# Substitutions in a nanobody against ribonuclease VapC

The target is ribonuclease VapC from the Terrabacteria group.

Target sequence: MIVLDADVIIAHFDASNVHHERAETLLTREIGEDFGANPLTLAEVLVVPARDNRLETVRTALRELEVQELPFPDDTAVKLAELRAATGLKMPDCCVLLTAEHCAARVASFDDRVIQAAITRNVEALSQ

Starting nanobody, numbered sequentially along the chain: QWQLVESGGGLVQAGGSLRLSCTASGFTFSDYDMGWYRQTAGNEREWVALILTTGDTHYADSVKGRFTISRDNAKNTVYLQMNSLKPEDTAVYYCTAEDEWSSSPDDIYWGQGTPVTVSS

A model of the two together, with the target as the first chain:
Amino acid sequence: MIVLDADVIIAHFDASNVHHERAETLLTREIGEDFGANPLTLAEVLVVPARDNRLETVRTALRELEVQELPFPDDTAVKLAELRAATGLKMPDCCVLLTAEHCAARVASFDDRVIQAAITRNVEALSQ
Amino acid sequence: QWQLVESGGGLVQAGGSLRLSCTASGFTFSDYDMGWYRQTAGNEREWVALILTTGDTHYADSVKGRFTISRDNAKNTVYLQMNSLKPEDTAVYYCTAEDEWSSSPDDIYWGQGTPVTVSS
């Protein structure tokens, strides 16, 4: 299981993104793995498609990539507060890391702070 | 109009110290997490340090024990005390402000940068 940060998913879907090739390489290399994301990460990916009336197009692309929506665990409020206090990550990034910890998953992100926080907390991290 | 203005950069010998300052205006300073990034030529910006609205501090592994971030909310100022400087600390240092709850990738506010050169 690989939990995807929003920046990886957005880079995958946008050929003009500076990290597009980086995302394509990562997702192609790991195609044999299950992919997942929490509901907030998926919402972040879908905001611009919703504004531009492309929701079904992007939702279909997510289904084809087989990205699972991973629900938040019990006591998420307490766990997020503890993660933010321990790591200093923004709340959306805390949600990504929480989801990876709960699922015993690896995290994929292009954000150095997310990668460093994951490593410090013994979560395997994929940055490329 | 948001402004972040860094100062205190310069040339220093290895093992020396510098103190960077960043003065903020145009927003409620105490509501934002403040931080420092650095950039070497040809590379992406690297996170260095963060101080939360609560006062809790976080550091990149490469600077832990050598750098100290602090804030003075009365002066709208964040500081970076850099001790035991190494040539690999040579970079342009940027002050940042971030909203804890923002999800937009463009939500980091950046200063203009202050150059730091550490000579052997």

All structures and outcomes here come from comparing computationally predicted interfaces, and none is measured.

## Round 1: L to E at position 50

Problem: The starting nanobody has no reliable placement on VapC, so its contacts are unknown. What happens when L50 in CDR2 becomes acidic?

Solution: Predicted binding is reduced, and the start remains the incumbent. The placement is still uncertain, so no contact explains the loss.

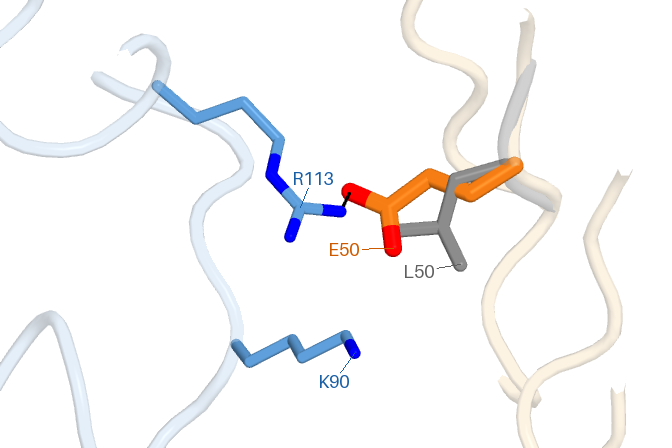
L to E at position 50 near target K90 and R113, with the old binder overlaid on the new pose (old side chain gray, new orange, target residues blue). Throughout, dashed lines are the polar contacts of just the one model drawn; the discussion ignores those that don't recur across predictions.

## Round 2: D to Y at position 99

Problem: Does an aromatic ring serve better than acidic D99 in CDR3?

Solution: The substitution is predicted to be neutral and is dropped. The binding position stays unresolved.

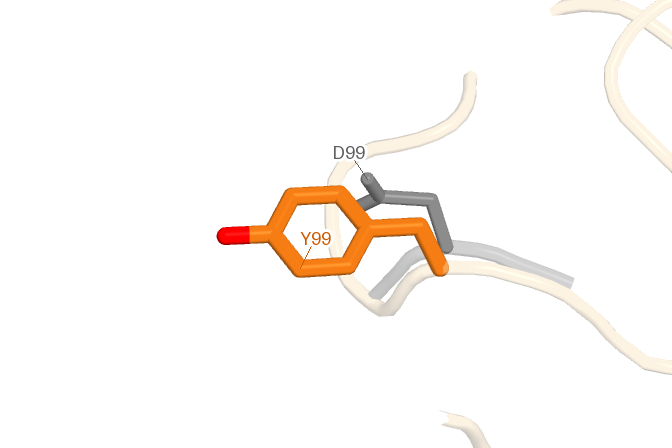
D to Y at position 99, with no target residue close enough to draw.

## Round 3: S to T at position 103

Problem: What does adding a methyl group to S103 in CDR3 do?

Solution: Predicted binding is essentially unchanged, so serine stays. T103 rests against target E44 and P92, without evident benefit.

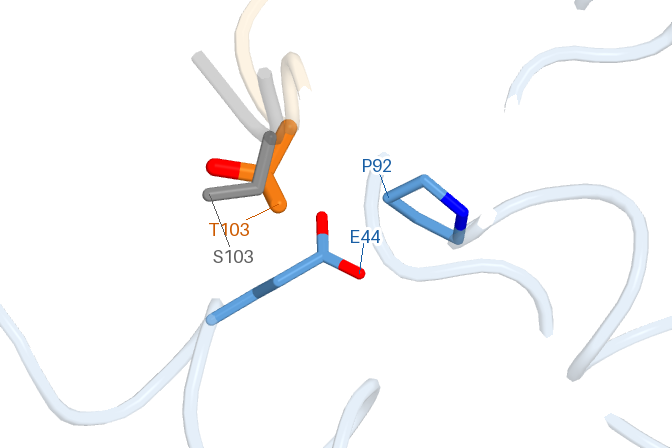
S to T at position 103, with target E44 and P92.

## Round 4: D to G at position 33

Problem: What if D33 in CDR1 loses its side chain?

Solution: The variant comes out behind in the prediction. Lost charge or a looser backbone could be responsible, but there is no dependable pose to check.

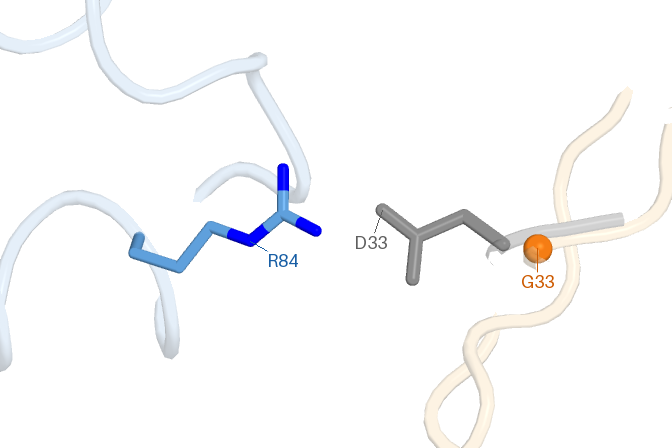
D to G at position 33, with target R84.

## Round 5: S to V at position 102

Problem: How does hydrophobic valine compare with polar S102 in CDR3?

Solution: The predicted effect is neutral, and valine is not kept. It only grazes target K90 and P92, probably burying little surface.

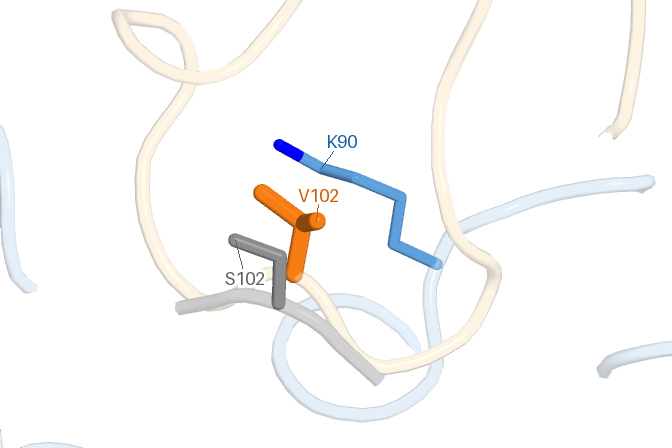
S to V at position 102, with target K90.

## Round 6: W to Y at position 101

Problem: Does swapping W101 in CDR3 for a smaller aromatic matter?

Solution: The designs come out about level in the prediction, neither convincingly docked. Tryptophan stays.

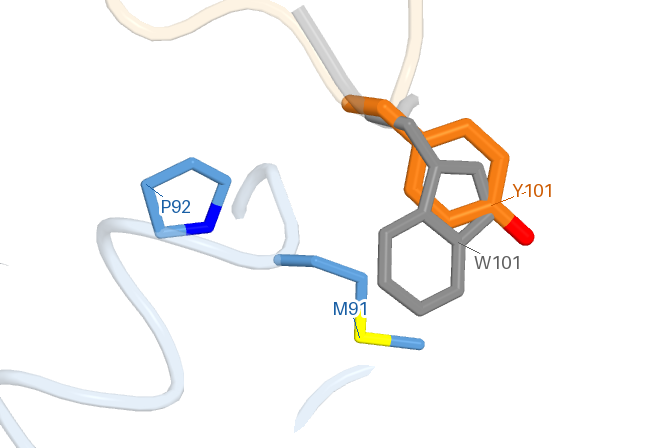
W to Y at position 101, with target M91 and P92.

## Round 7: D to G at position 33, E to K at 98, S to M at 103

Problem: What follows from removing the acid of D33, reversing the charge of E98 in CDR3 and making S103 hydrophobic?

Solution: The set is predicted to be deleterious, and the pose remains doubtful. G33 is unfavorable alone and may contribute here.

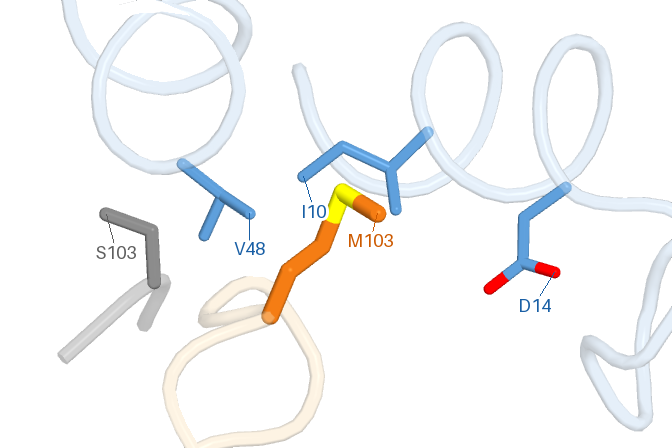
S to M at position 103 near target I10, D14 and V48, with the old binder overlaid on the new pose.

## Round 8: D to R at position 33, L to Q at 52, S to K at 103

Problem: How does the nanobody fare with positive charges replacing D33 and S103, and an amide replacing L52 in CDR2?

Solution: The combination is expected to reduce affinity, so the start remains the incumbent. Without a trustworthy pose, the cause is unclear.

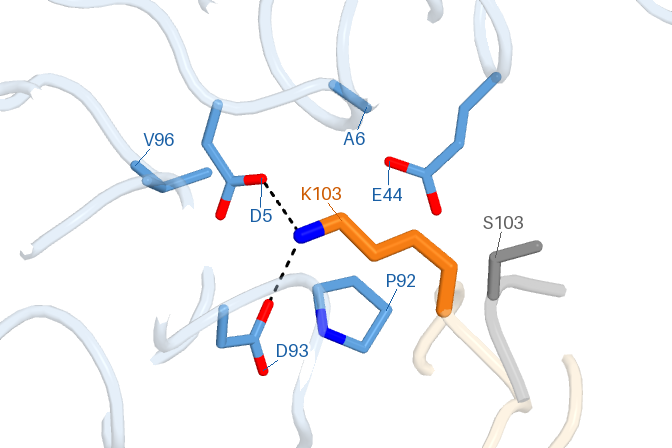
S to K at position 103, with target residues including E44, P92 and D93.

## Round 9: H to F at position 58

Problem: H58 in CDR2 has a polar ring and no known partners. What does a nonpolar ring do there?

Solution: Predicted binding is greatly improved, and this variant becomes the incumbent. The nanobody now has a defined pose, with F58 lying against target A86, T87 and G88, where a helix runs into a loop. These small residues probably leave a shallow surface that a flat, hydrophobic ring covers well.

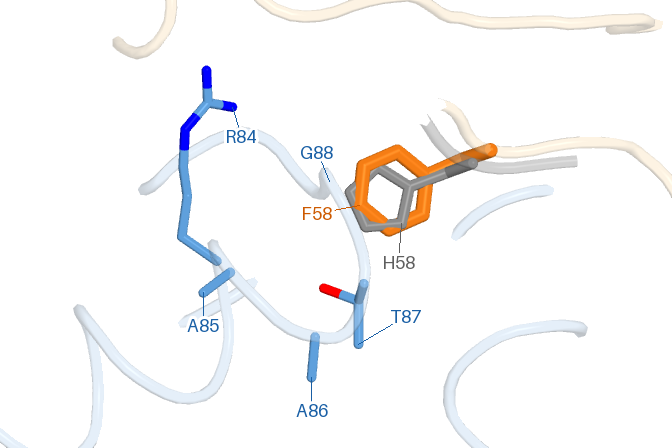
H to F at position 58, with target R84 through G88.

## Round 10: T to H at position 53, E to F at 100, S to Q at 103

Problem: T53 in CDR2 has no lasting contact. In CDR3, E100 forms a salt bridge with target R84 and a backbone hydrogen bond with M91, touching both. Binder S103 hydrogen-bonds to target E44 and touches P92. What if all three grow?

Solution: Predicted binding is about the same, so the incumbent stays. The pose shifts: F100 meets target R84 and A85, Q103 bonds to the M91 backbone, and H53 stays free. Both binder salt bridges to R84, from D33 and E100, disappear. New packing, including binder W47 against target D112 and Q116, may compensate.

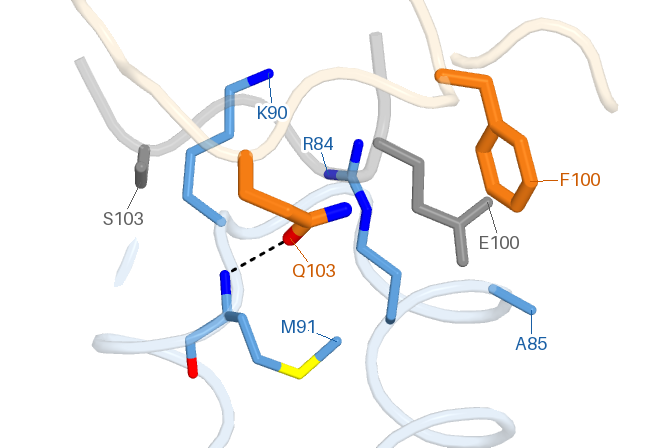
E to F at position 100 and S to Q at 103 near target R84, A85 and M91, with the old binder overlaid on the new pose.

## Round 11: D to A at position 33, L to F at 50, F to L at 58

Problem: Binder D33 pairs with target R84, L50 touches G88, and F58 covers A86 through G88. What comes of removing the acid and exchanging the two hydrophobic residues?

Solution: The set is predicted to be neutral and is not kept. A33 loses the salt bridge, while F50 reaches target K90 and R113, and L58 also meets R113. Packing along these long side chains may offset the losses.

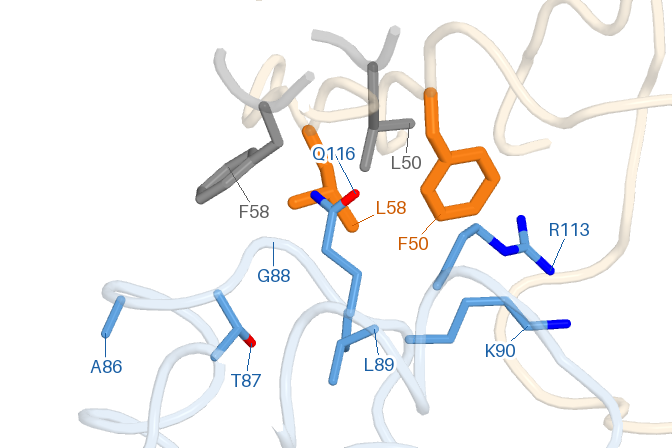
F to L at position 58 and L to F at 50, with target residues including G88, K90 and R113.

## Round 12: L to D at position 52, Y to N at 59, E to V at 100

Problem: Binder L52 touches target R84 and G88, the backbone of Y59 in CDR2 bonds to Q116, and E100 pairs with R84. How do an acid, an amide and a short hydrophobic residue compare?

Solution: The predicted effect is negative. The backbone bonds survive, but D52 only brushes R84 and V100 cannot form the salt bridge. Poorer contact around R84 is a plausible cause, though no substitution is isolated.

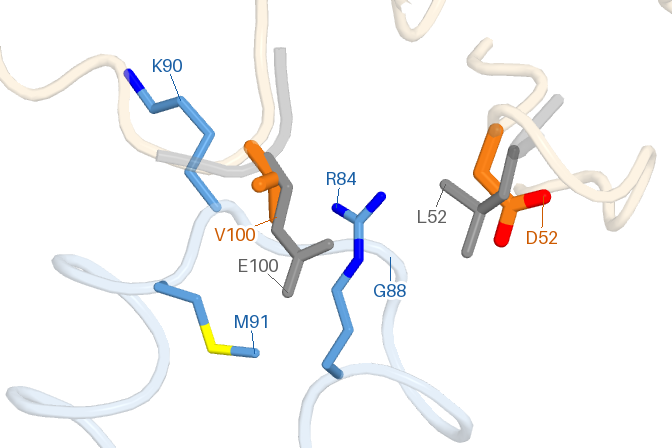
E to V at position 100 and L to D at 52, with target R84, G88, K90 and M91.

## Round 13: I to D at position 108

Problem: I108 in CDR3 makes no consistent target contact. What does an acid do in its place?

Solution: It comes out far ahead in the prediction and joins F58 in the new incumbent. D108 forms a salt bridge with target K90. Giving this loop lysine a charged partner likely outweighs the lost contact between binder L52 and target R84.

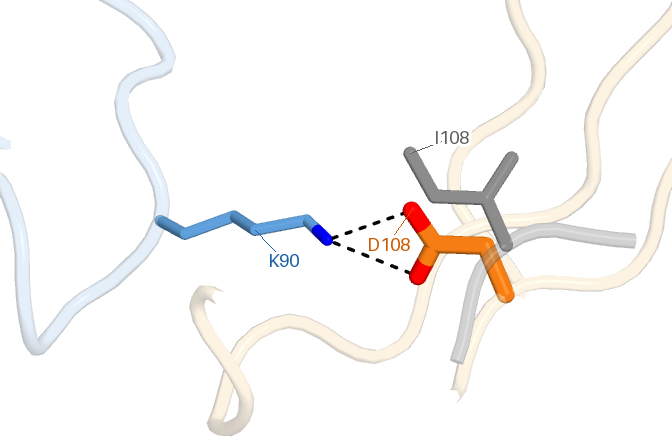
I to D at position 108, with target K90.

## Round 14: T to H at position 53, E to F at 100, D to I at 108

Problem: Binder T53 is free, while E100 and D108 pair with target R84 and K90. What if histidine enters at 53 and both acids turn hydrophobic?

Solution: Predicted binding is sharply reduced. Both salt bridges vanish, although F100 still touches R84 and binder E98 picks up K90. Given round 13, losing D108 is the likeliest cause.

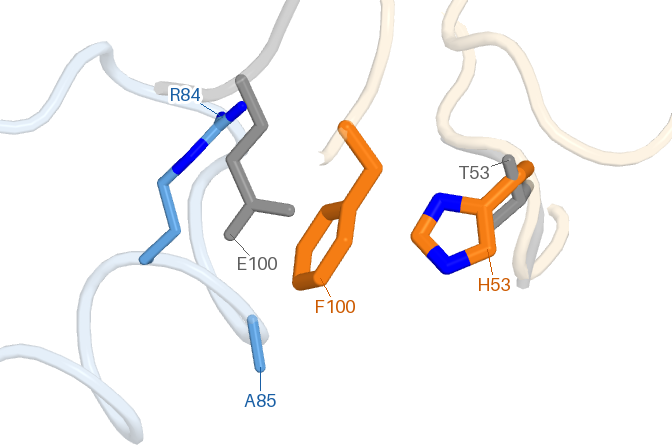
E to F at position 100 and T to H at 53, with target R84 and A85 and the old binder overlaid on the new pose.

## Round 15: E to L at position 100

Problem: Binder E100 pairs with target R84 and bonds to the M91 backbone. What does leucine alone change?

Solution: The predicted effect is neutral, and the incumbent stands. L100 keeps the backbone bond and nestles against target R84, K90 and M91, apparently replacing the salt bridge with packing of similar worth.

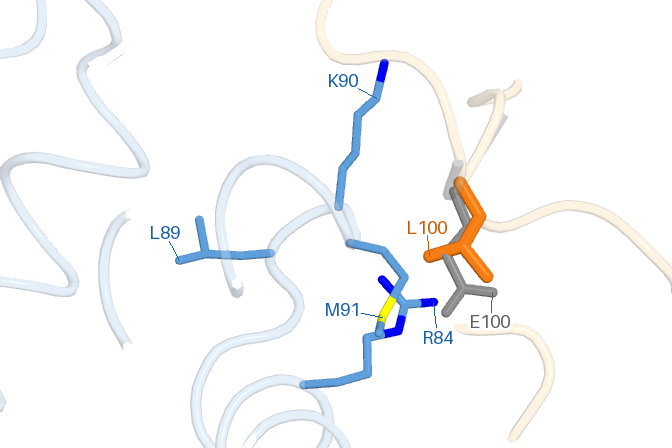
E to L at position 100, with target R84, L89, K90 and M91.

## Round 16: E to F at position 100, S to F at 103, D to I at 108

Problem: Binder E100, S103 and D108 make polar contacts with target R84, E44 and K90, respectively. What if all three become hydrophobic?

Solution: This is expected to reduce affinity greatly, and the nanobody can no longer be placed reliably. Losing D108 probably contributes, while the effects of the rings cannot be separated.

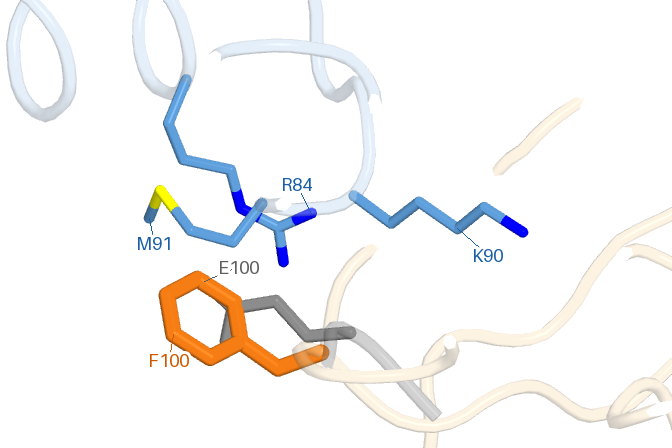
E to F at position 100, with target R84, K90 and M91.

## Round 17: Y to R at position 32, L to I at 52, E to L at 100

Problem: Y32 in CDR1 has no stable contact, binder L52 touches target G88, and E100 pairs with R84. How do arginine, isoleucine and leucine fare together?

Solution: The set is predicted to be beneficial, and all three enter the incumbent. I52 leans on target R84, L100 contacts R84, K90 and M91, and R32 finds no steady partner. Since L100 alone is neutral, the gain seems to need at least one other substitution, perhaps through a closer fit around R84.

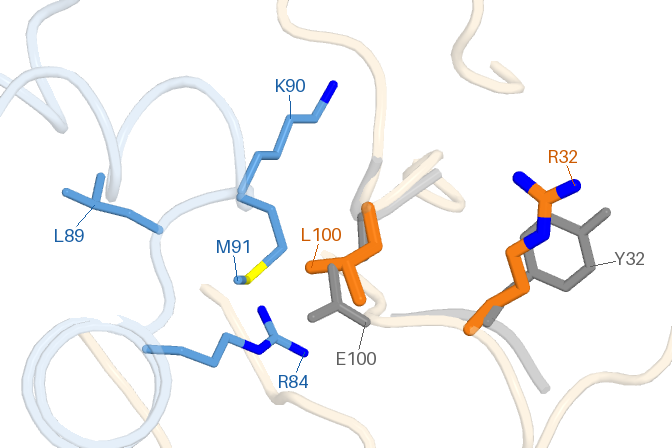
E to L at position 100 and Y to R at 32, with target R84, L89, K90 and M91.

## Round 18: F to S at position 58

Problem: Binder F58 covers target A86, T87 and G88. How does a small, polar serine compare?

Solution: It comes out behind in the prediction, so F58 stays. S58 loses those contacts, probably because it is too short, and a new contact between binder I52 and target G88 does not make up the difference.

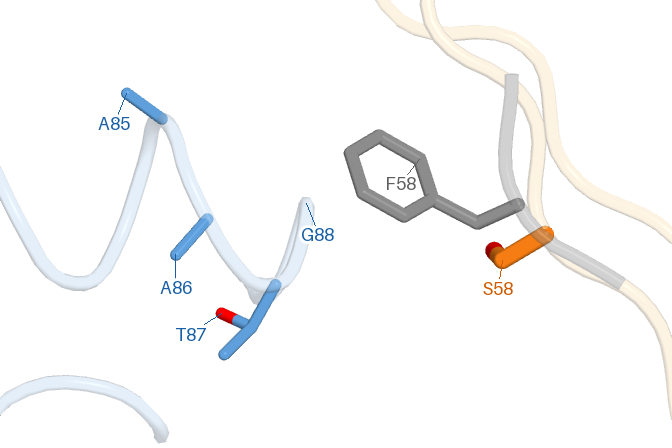
F to S at position 58, with target A85 through G88.

## What VapC wants from a binder

The best design is that of round 17, with R32, I52, F58, L100 and D108. Its interface is confidently modelled, and its predicted binding is far better than the start's.

Final sequence: QWQLVESGGGLVQAGGSLRLSCTASGFTFSDRDMGWYRQTAGNEREWVALIITTGDTFYADSVKGRFTISRDNAKNTVYLQMNSLKPEDTAVYYCTAEDLWSSSPDDDYWGQGTPVTVSS

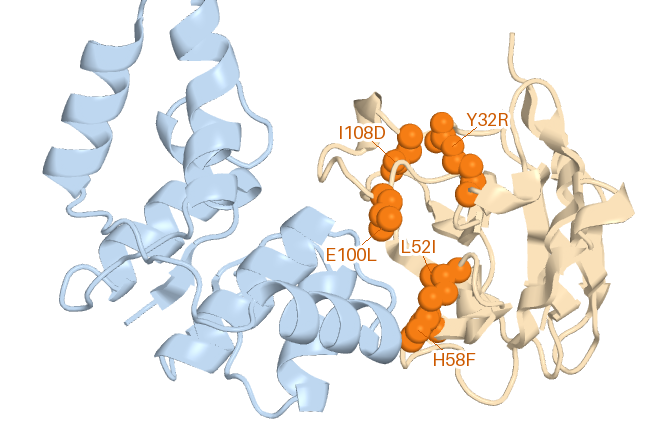
The final complex, with the target pale blue, the binder pale orange and side chains that differ from the start as orange spheres.

Above all, the predictions favor a hydrophobic ring at binder position 58, covering target A86 through G88, and an acid at 108, pairing with target K90. The site is rich in basic residues, and binder D33 and E98 add salt bridges to R84 and R113.

Around target R84, the favored design has aliphatic side chains at binder positions 52 and 100. Glutamate and leucine do about equally well at 100 when compared directly, and both keep the backbone bond to target M91. A small hydroxyl side chain at 103 suits target E44 and P92.

The predictions argue against histidine or serine at 58, and against combinations that remove D108. In the starting design, they also disfavor glutamate at 50 and glycine at 33.